User: The target is an RNA polymerase sigma subunit from Bacillales, or possibly one domain of it, and the starting design is a 90-residue minibinder.

Target: MSIAVEVLKSNYEGKEGSFIYSLHEECKFNKSAFWDYYNSIVDLTNETLLQDSLDQELSLMLSTTYVFIMRSLLWHFHPKDMYKVKGVPKNKLNLYIERLEIAYLGYFKGEVFKEELHDENLINPKYK

Starting binder: MSELEAIVLIRLLGRKLQKVYGSGKGVDLEKIELSDSNRKALKLFVKEVKENGAEKTVAALQTGSISAEQNEAATSLATDEEFKKVVRSL

What is the site like?

Model: The target offers a hydrophobic patch of Ile102, Leu105, Phe113 and Leu117. Around it lie Lys109, Lys114 and many acidic residues, including Glu98, Glu101, Glu111, Asp119 and Glu120. All structures and outcomes here are computed, and none is confirmed by experiment.

User: Is binding better after swapping the binder's valine 20 to isoleucine and isoleucine 66 to valine, or not?

Model: Better, yes, in the prediction, and both swaps are kept. Position 20 is in the first helix and position 66 in a loop. Neither holds a lasting contact with the target before or after, so their contacts don't explain the gain.

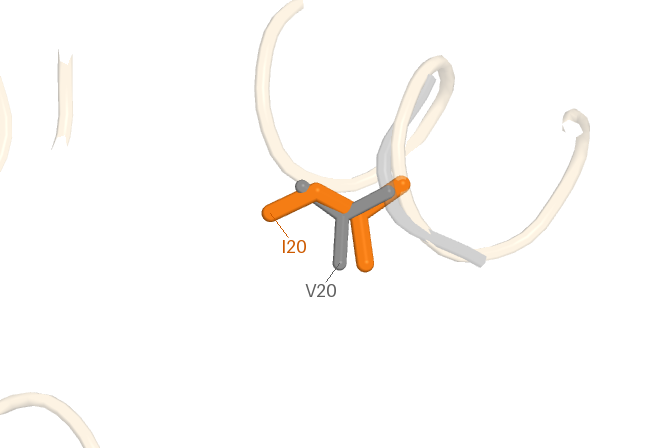
Valine 20 to isoleucine, with the old side chain gray and the new one orange; target residues, blue in close-ups, are too distant to appear. Here and below, any dashes link polar atoms that lie close in one sampled model; a bond that most other predictions lack is treated as absent in the text.

User: What happens to binding with serine 2 to arginine, glutamate 5 to glycine and arginine 88 to alanine?

Model: It is predicted to deteriorate sharply. In the best design so far, binder Ser2 hydrogen-bonds from a loop to target Glu111, Glu5 in the first helix rests against target Phe113 and Leu117, and Arg88 in the fifth helix pairs with target Glu120. Nearly all of that goes, along with binder Glu3's salt bridge to target Lys109. New contacts from binder Leu9 and Lys16 apparently cannot compensate, though no single swap can be blamed.

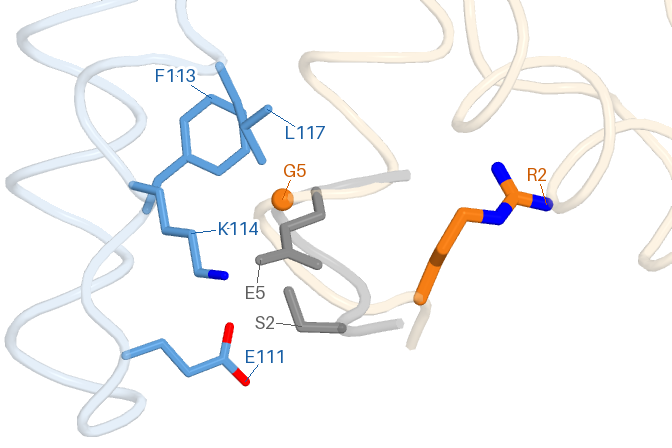
Glutamate 5 to glycine and serine 2 to arginine, with target Glu111, Phe113, Lys114 and Leu117.

User: Where does the variant with glutamate 3 to aspartate, glutamate 5 to methionine and arginine 11 to lysine land relative to the best design so far?

Model: Far below it, with no reliable predicted placement on the target. Beforehand, binder Glu3 pairs with target Lys109, and binder Arg11 with target Glu98 and Glu101. Aspartate and lysine keep the charges but may lack the reach, although methionine beside the hydrophobic patch could equally be responsible.

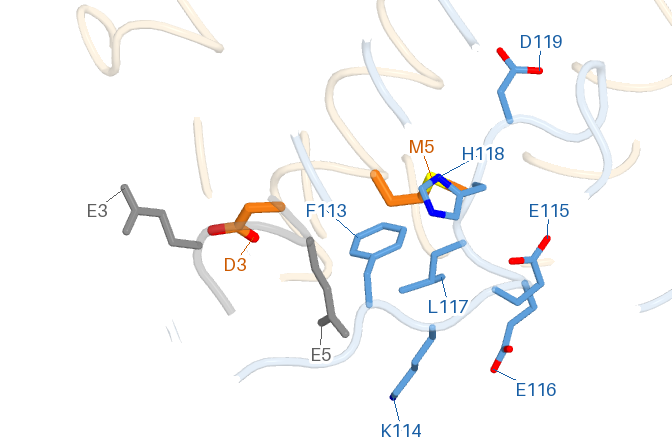
Glutamate 5 to methionine and glutamate 3 to aspartate, overlaid on the earlier pose, with target Phe113 through Asp119.

User: Is leucine 12 to valine a gain-of-affinity swap?

Model: Yes, predicted affinity improves, and valine is carried forward. Both side chains lie against target Asp119 from the first helix, but with valine, binder Lys16 gains a salt bridge to target Glu120. The smaller residue may let this stretch of helix settle better against the acidic loop.

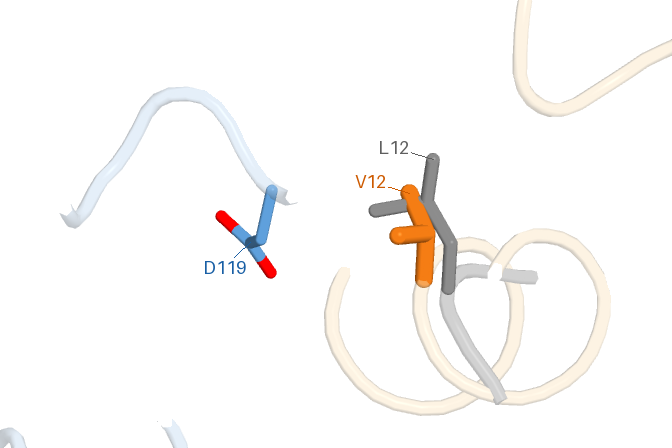
Leucine 12 to valine, beside target Asp119.

User: Is binding better after valine 8 to methionine, or not?

Model: It's predicted to be much worse. Binder Val8 nestles against target Glu98, Ile102 and Phe113, while the methionine variant has no dependable docked arrangement. The space probably suits a compact side chain and cannot take a longer one, even a hydrophobic one.

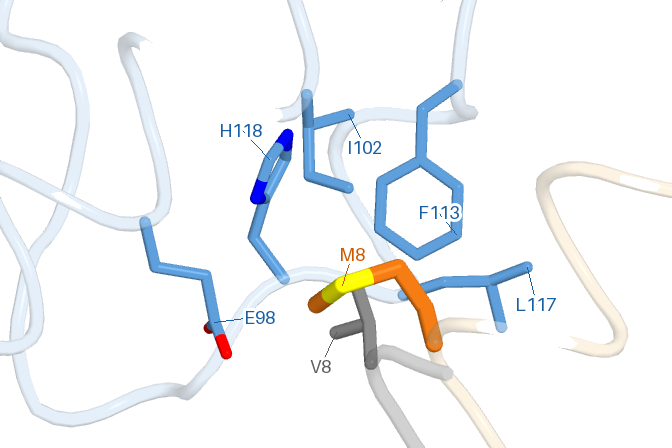
Valine 8 to methionine, with target Glu98, Ile102, Phe113, Leu117 and His118.

User: What happens to binding when the binder carries leucine 9 to histidine?

Model: Modelled binding deteriorates. Either residue only grazes target Leu117. Elsewhere, binder Leu4 gains contact with target Ile102 and binder Glu5 no longer sits close to the like-charged target Glu111, but binder Lys16 loses its bridge to target Glu120. That loss may outweigh the benefits.

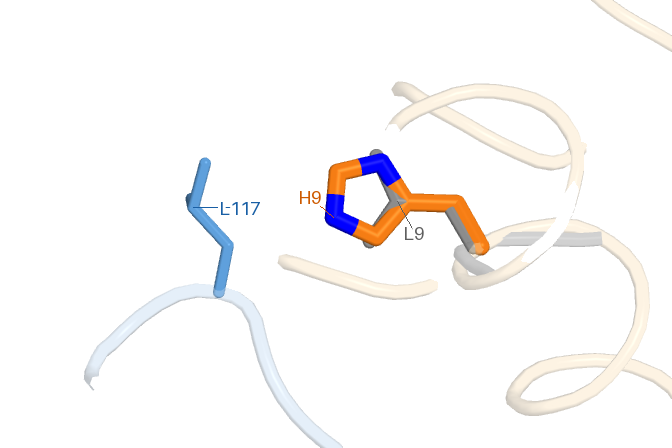
Leucine 9 to histidine, near target Leu117.

User: Where does the lysine 16 to phenylalanine variant land?

Model: Far below the best design so far, and its computed position on the target is uncertain. Phenylalanine cannot replace the salt bridge from binder Lys16 to target Glu120, which suggests that positive charge matters at this point on the first helix.

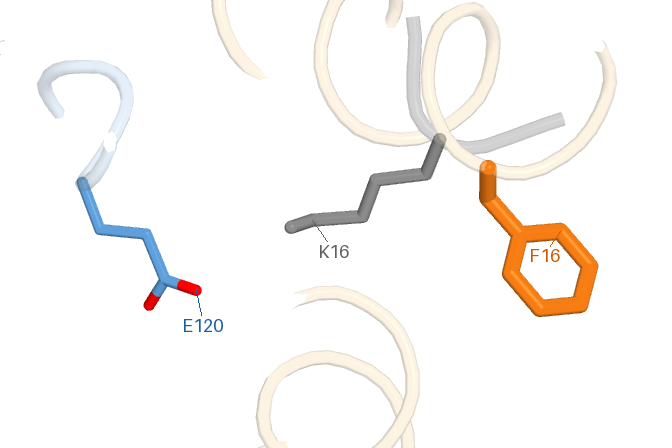
Lysine 16 to phenylalanine, overlaid on the earlier pose, with target Glu120.

User: Do leucine 9 to tyrosine and arginine 15 to tyrosine bring a gain in affinity?

Model: No, they greatly reduce predicted affinity, and no convincing complex emerges. Binder Leu9 only skims the target, whereas Arg15 lies against target Leu95 and forms salt bridges with Glu98 and Asp119. Losing that charge pairing is a plausible cause, but the bulkier residue at position 9 may contribute.

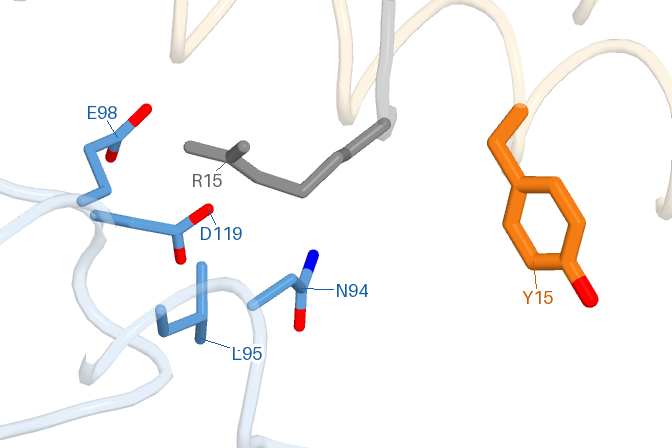
Arginine 15 to tyrosine, overlaid on the earlier pose, with target Asn94, Leu95, Glu98 and Asp119.

User: Is binding better after glutamate 3 to asparagine and valine 12 to isoleucine?

Model: No, it's expected to be far worse. Neutral Asn3 gives up the salt bridge to target Lys109, while Ile12 still meets target Asp119. The drop comes despite new hydrogen bonds from binder Gln62 to target Glu101 and from binder Arg88 to the backbone of target Glu116. The missing charge, the extra bulk or both could account for it.

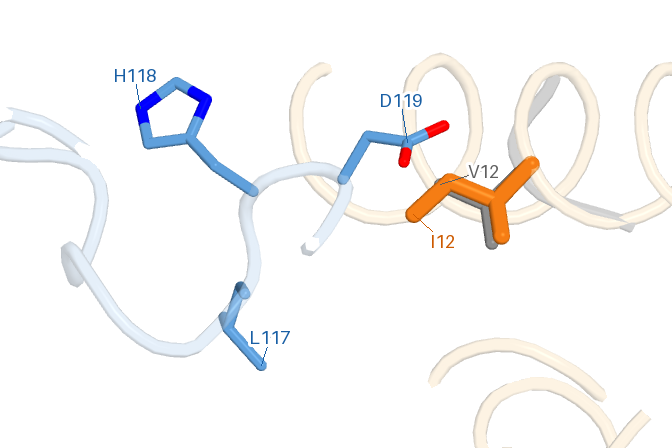
Valine 12 to isoleucine, with target Leu117, His118 and Asp119.

User: What happens to binding with serine 2 to tyrosine and leucine 4 to tryptophan?

Model: Predicted binding falls steeply, and the binder can no longer be placed reliably. Before the swaps, its Ser2 hydrogen-bonds to target Glu111, and its Leu4 fits among target Leu105, Lys109, Glu111 and Phe113. Large aromatic rings may crowd this end of the interface, though their separate effects are unknown.

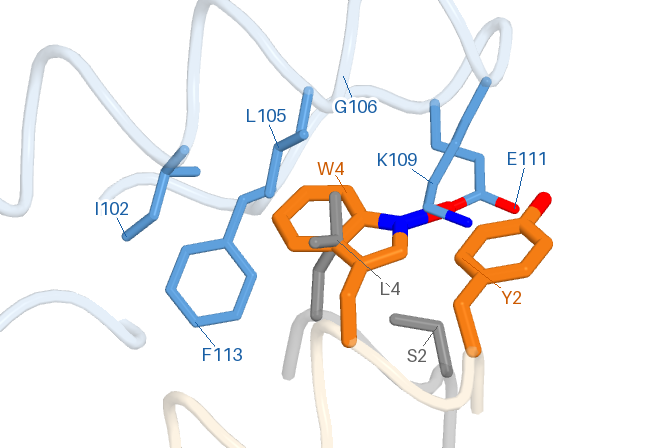
Leucine 4 to tryptophan and serine 2 to tyrosine, with target Ile102, Leu105, Gly106, Lys109, Glu111 and Phe113.

User: Where does the valine 12 to arginine variant land relative to the best design so far?

Model: Far below it in the prediction. Arginine keeps valine's contact with target Asp119 and adds a salt bridge to Glu120 and a hydrogen bond to the backbone of Leu117, so the contacts don't explain the result. Since leucine also fares worse than valine, small size may matter more here than extra polar interactions.

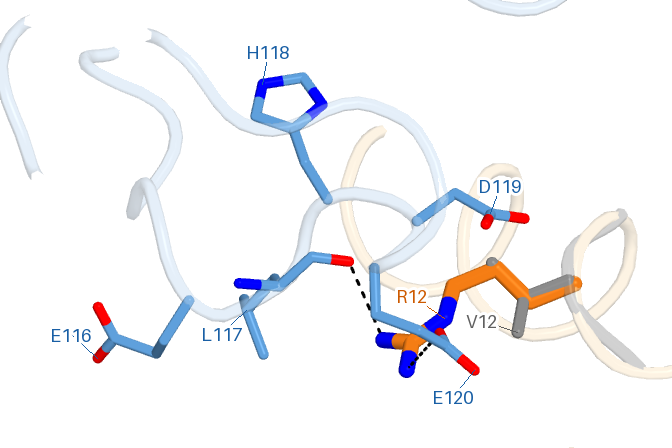
Valine 12 to arginine, with target Glu116 through Glu120.

User: Is there an affinity gain from glutamate 5 to tyrosine, valine 8 to threonine and leucine 9 to phenylalanine?

Model: No, computed affinity drops greatly, leaving no trustworthy structure of the complex. Binder Glu5 and Val8 both lean on target Phe113 beforehand, with Leu9 at the fringe near target Leu117. Threonine would bring a hydroxyl to the hydrophobic patch and the rings would add bulk beside it, and any of these could hurt.

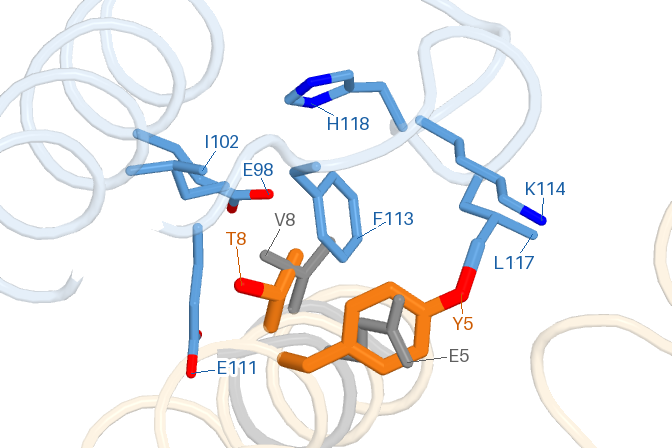
Valine 8 to threonine and glutamate 5 to tyrosine, with target residues including Glu98, Ile102, Phe113 and Leu117.

User: Is binding better after leucine 9 to aspartate, lysine 84 to glutamate and arginine 88 to proline, or not?

Model: It's far worse as modelled, with no clear binding position. In the binder's fifth helix, Arg88 originally pairs with target Glu120, which Lys84 just brushes. Each swap makes the binder more negative opposite an acidic surface, and proline may also disturb the helix. These effects can't be separated here.

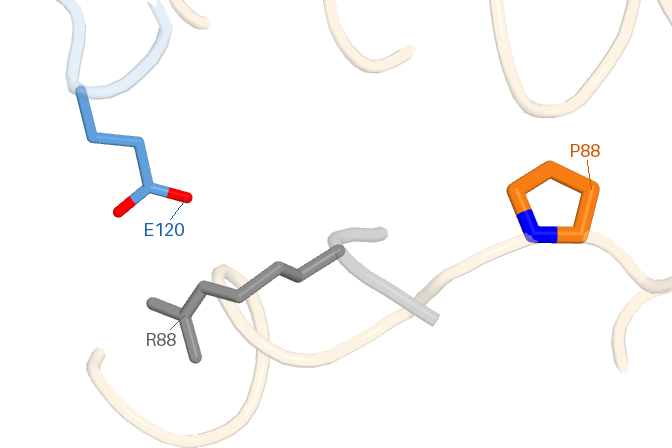
Arginine 88 to proline, overlaid on the earlier pose, with target Glu120.

User: What happens to binding when the binder carries leucine 4 to isoleucine?

Model: It is predicted to weaken greatly. Like leucine, isoleucine touches target Leu105, Lys109, Glu111 and Phe113, and it also reaches Ile102, so no lost contact accounts for this. Branching next to the backbone may fit less well or destabilize the start of the helix. Together with the tryptophan-containing variant, this suggests a preference for leucine's shape.

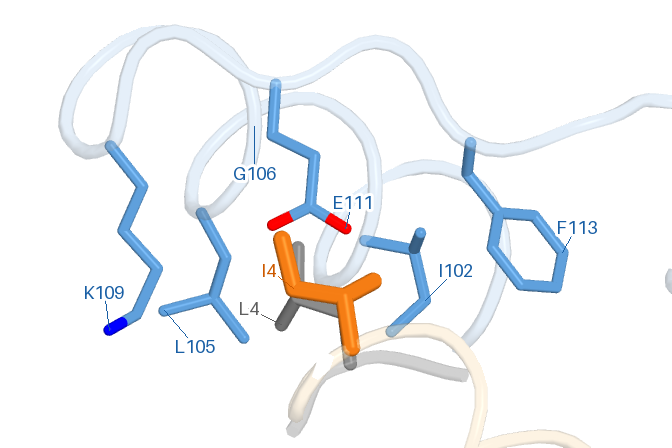
Leucine 4 to isoleucine, with target Ile102, Leu105, Gly106, Lys109, Glu111 and Phe113.

User: Where does the variant with isoleucine 10 to lysine, tyrosine 21 to methionine and glycine 24 to serine land?

Model: Above the best design so far in the prediction, so all three swaps are kept. Positions 10 and 21 are in the first helix and 24 is in a loop, and none engages the target steadily before or after. However, binder Leu4 gains contact with target Ile102, and binder Glu5 forms a salt bridge with target Lys114. The benefit is probably indirect and can't be assigned to one swap.

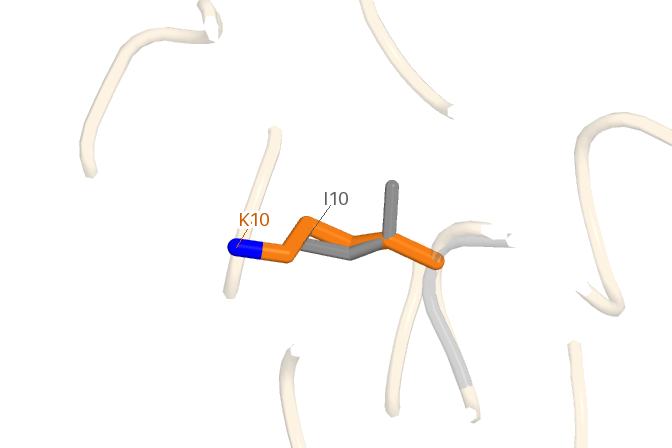
Isoleucine 10 to lysine, with no target residue near enough to draw.

User: Do lysine 10 to isoleucine and arginine 88 to glutamate increase affinity?

Model: No, they sharply reduce predicted affinity. Binder position 10 has no stable target contact either way, while position 88 trades a salt bridge with target Glu120 for a like charge beside it. Repulsion is a likely cause, consistent with the poor showing of the variants containing Ala88 or Pro88, but reverting position 10 may also matter.

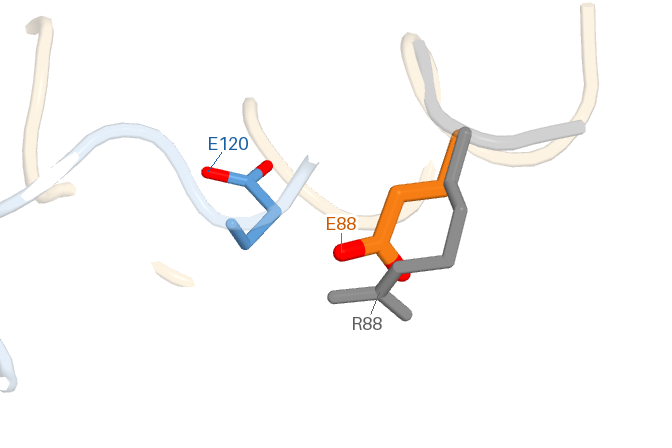
Arginine 88 to glutamate, beside target Glu120.

User: Which design is best overall?

Model: It combines valine 20 to isoleucine, isoleucine 66 to valine, leucine 12 to valine, isoleucine 10 to lysine, tyrosine 21 to methionine and glycine 24 to serine. It is predicted to bind far better than the start, with a confidently modelled interface.

Final binder: MSELEAIVLKRVLGRKLQKIMGSSKGVDLEKIELSDSNRKALKLFVKEVKENGAEKTVAALQTGSVSAEQNEAATSLATDEEFKKVVRSL

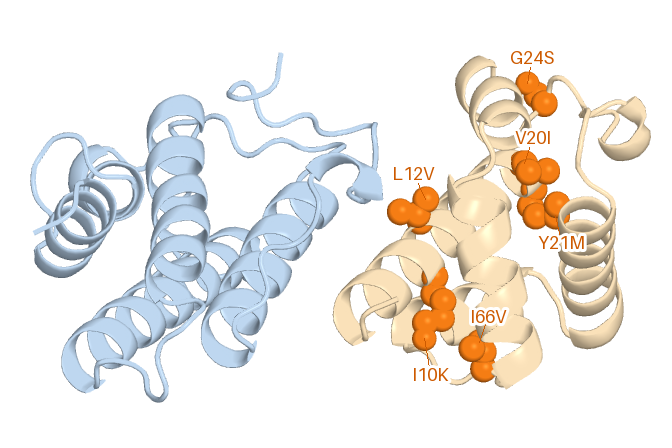
The final complex, with the target pale blue, the binder pale orange and side chains that differ from the start as orange spheres.

User: What does this target want from a binder?

Model: The predictions favor an interface carried by the binder's first helix, with closely fitted aliphatic side chains. That means leucine at position 4 against target Ile102, Leu105 and Phe113, valine at 8 against Ile102 and Phe113, and valine at 12 against Asp119.

Around these, they favor complementary charges. Binder Arg11 and Arg15 meet target Glu98, Glu101 and Asp119, while binder Lys16 and Arg88 meet target Glu120. At the other end, binder Glu3 and Glu5 pair with target Lys109 and Lys114, and binder Ser2 hydrogen-bonds to target Glu111. Of these polar residues, only Lys16 is swapped alone, so the case for the others is less direct.

The predictions argue against longer side chains at 8 or 12, isoleucine at 4, histidine at 9 and removing positive charge opposite the target's acidic loop. Even a conservative swap at the interface can be costly, whereas positions away from it leave room for improvement.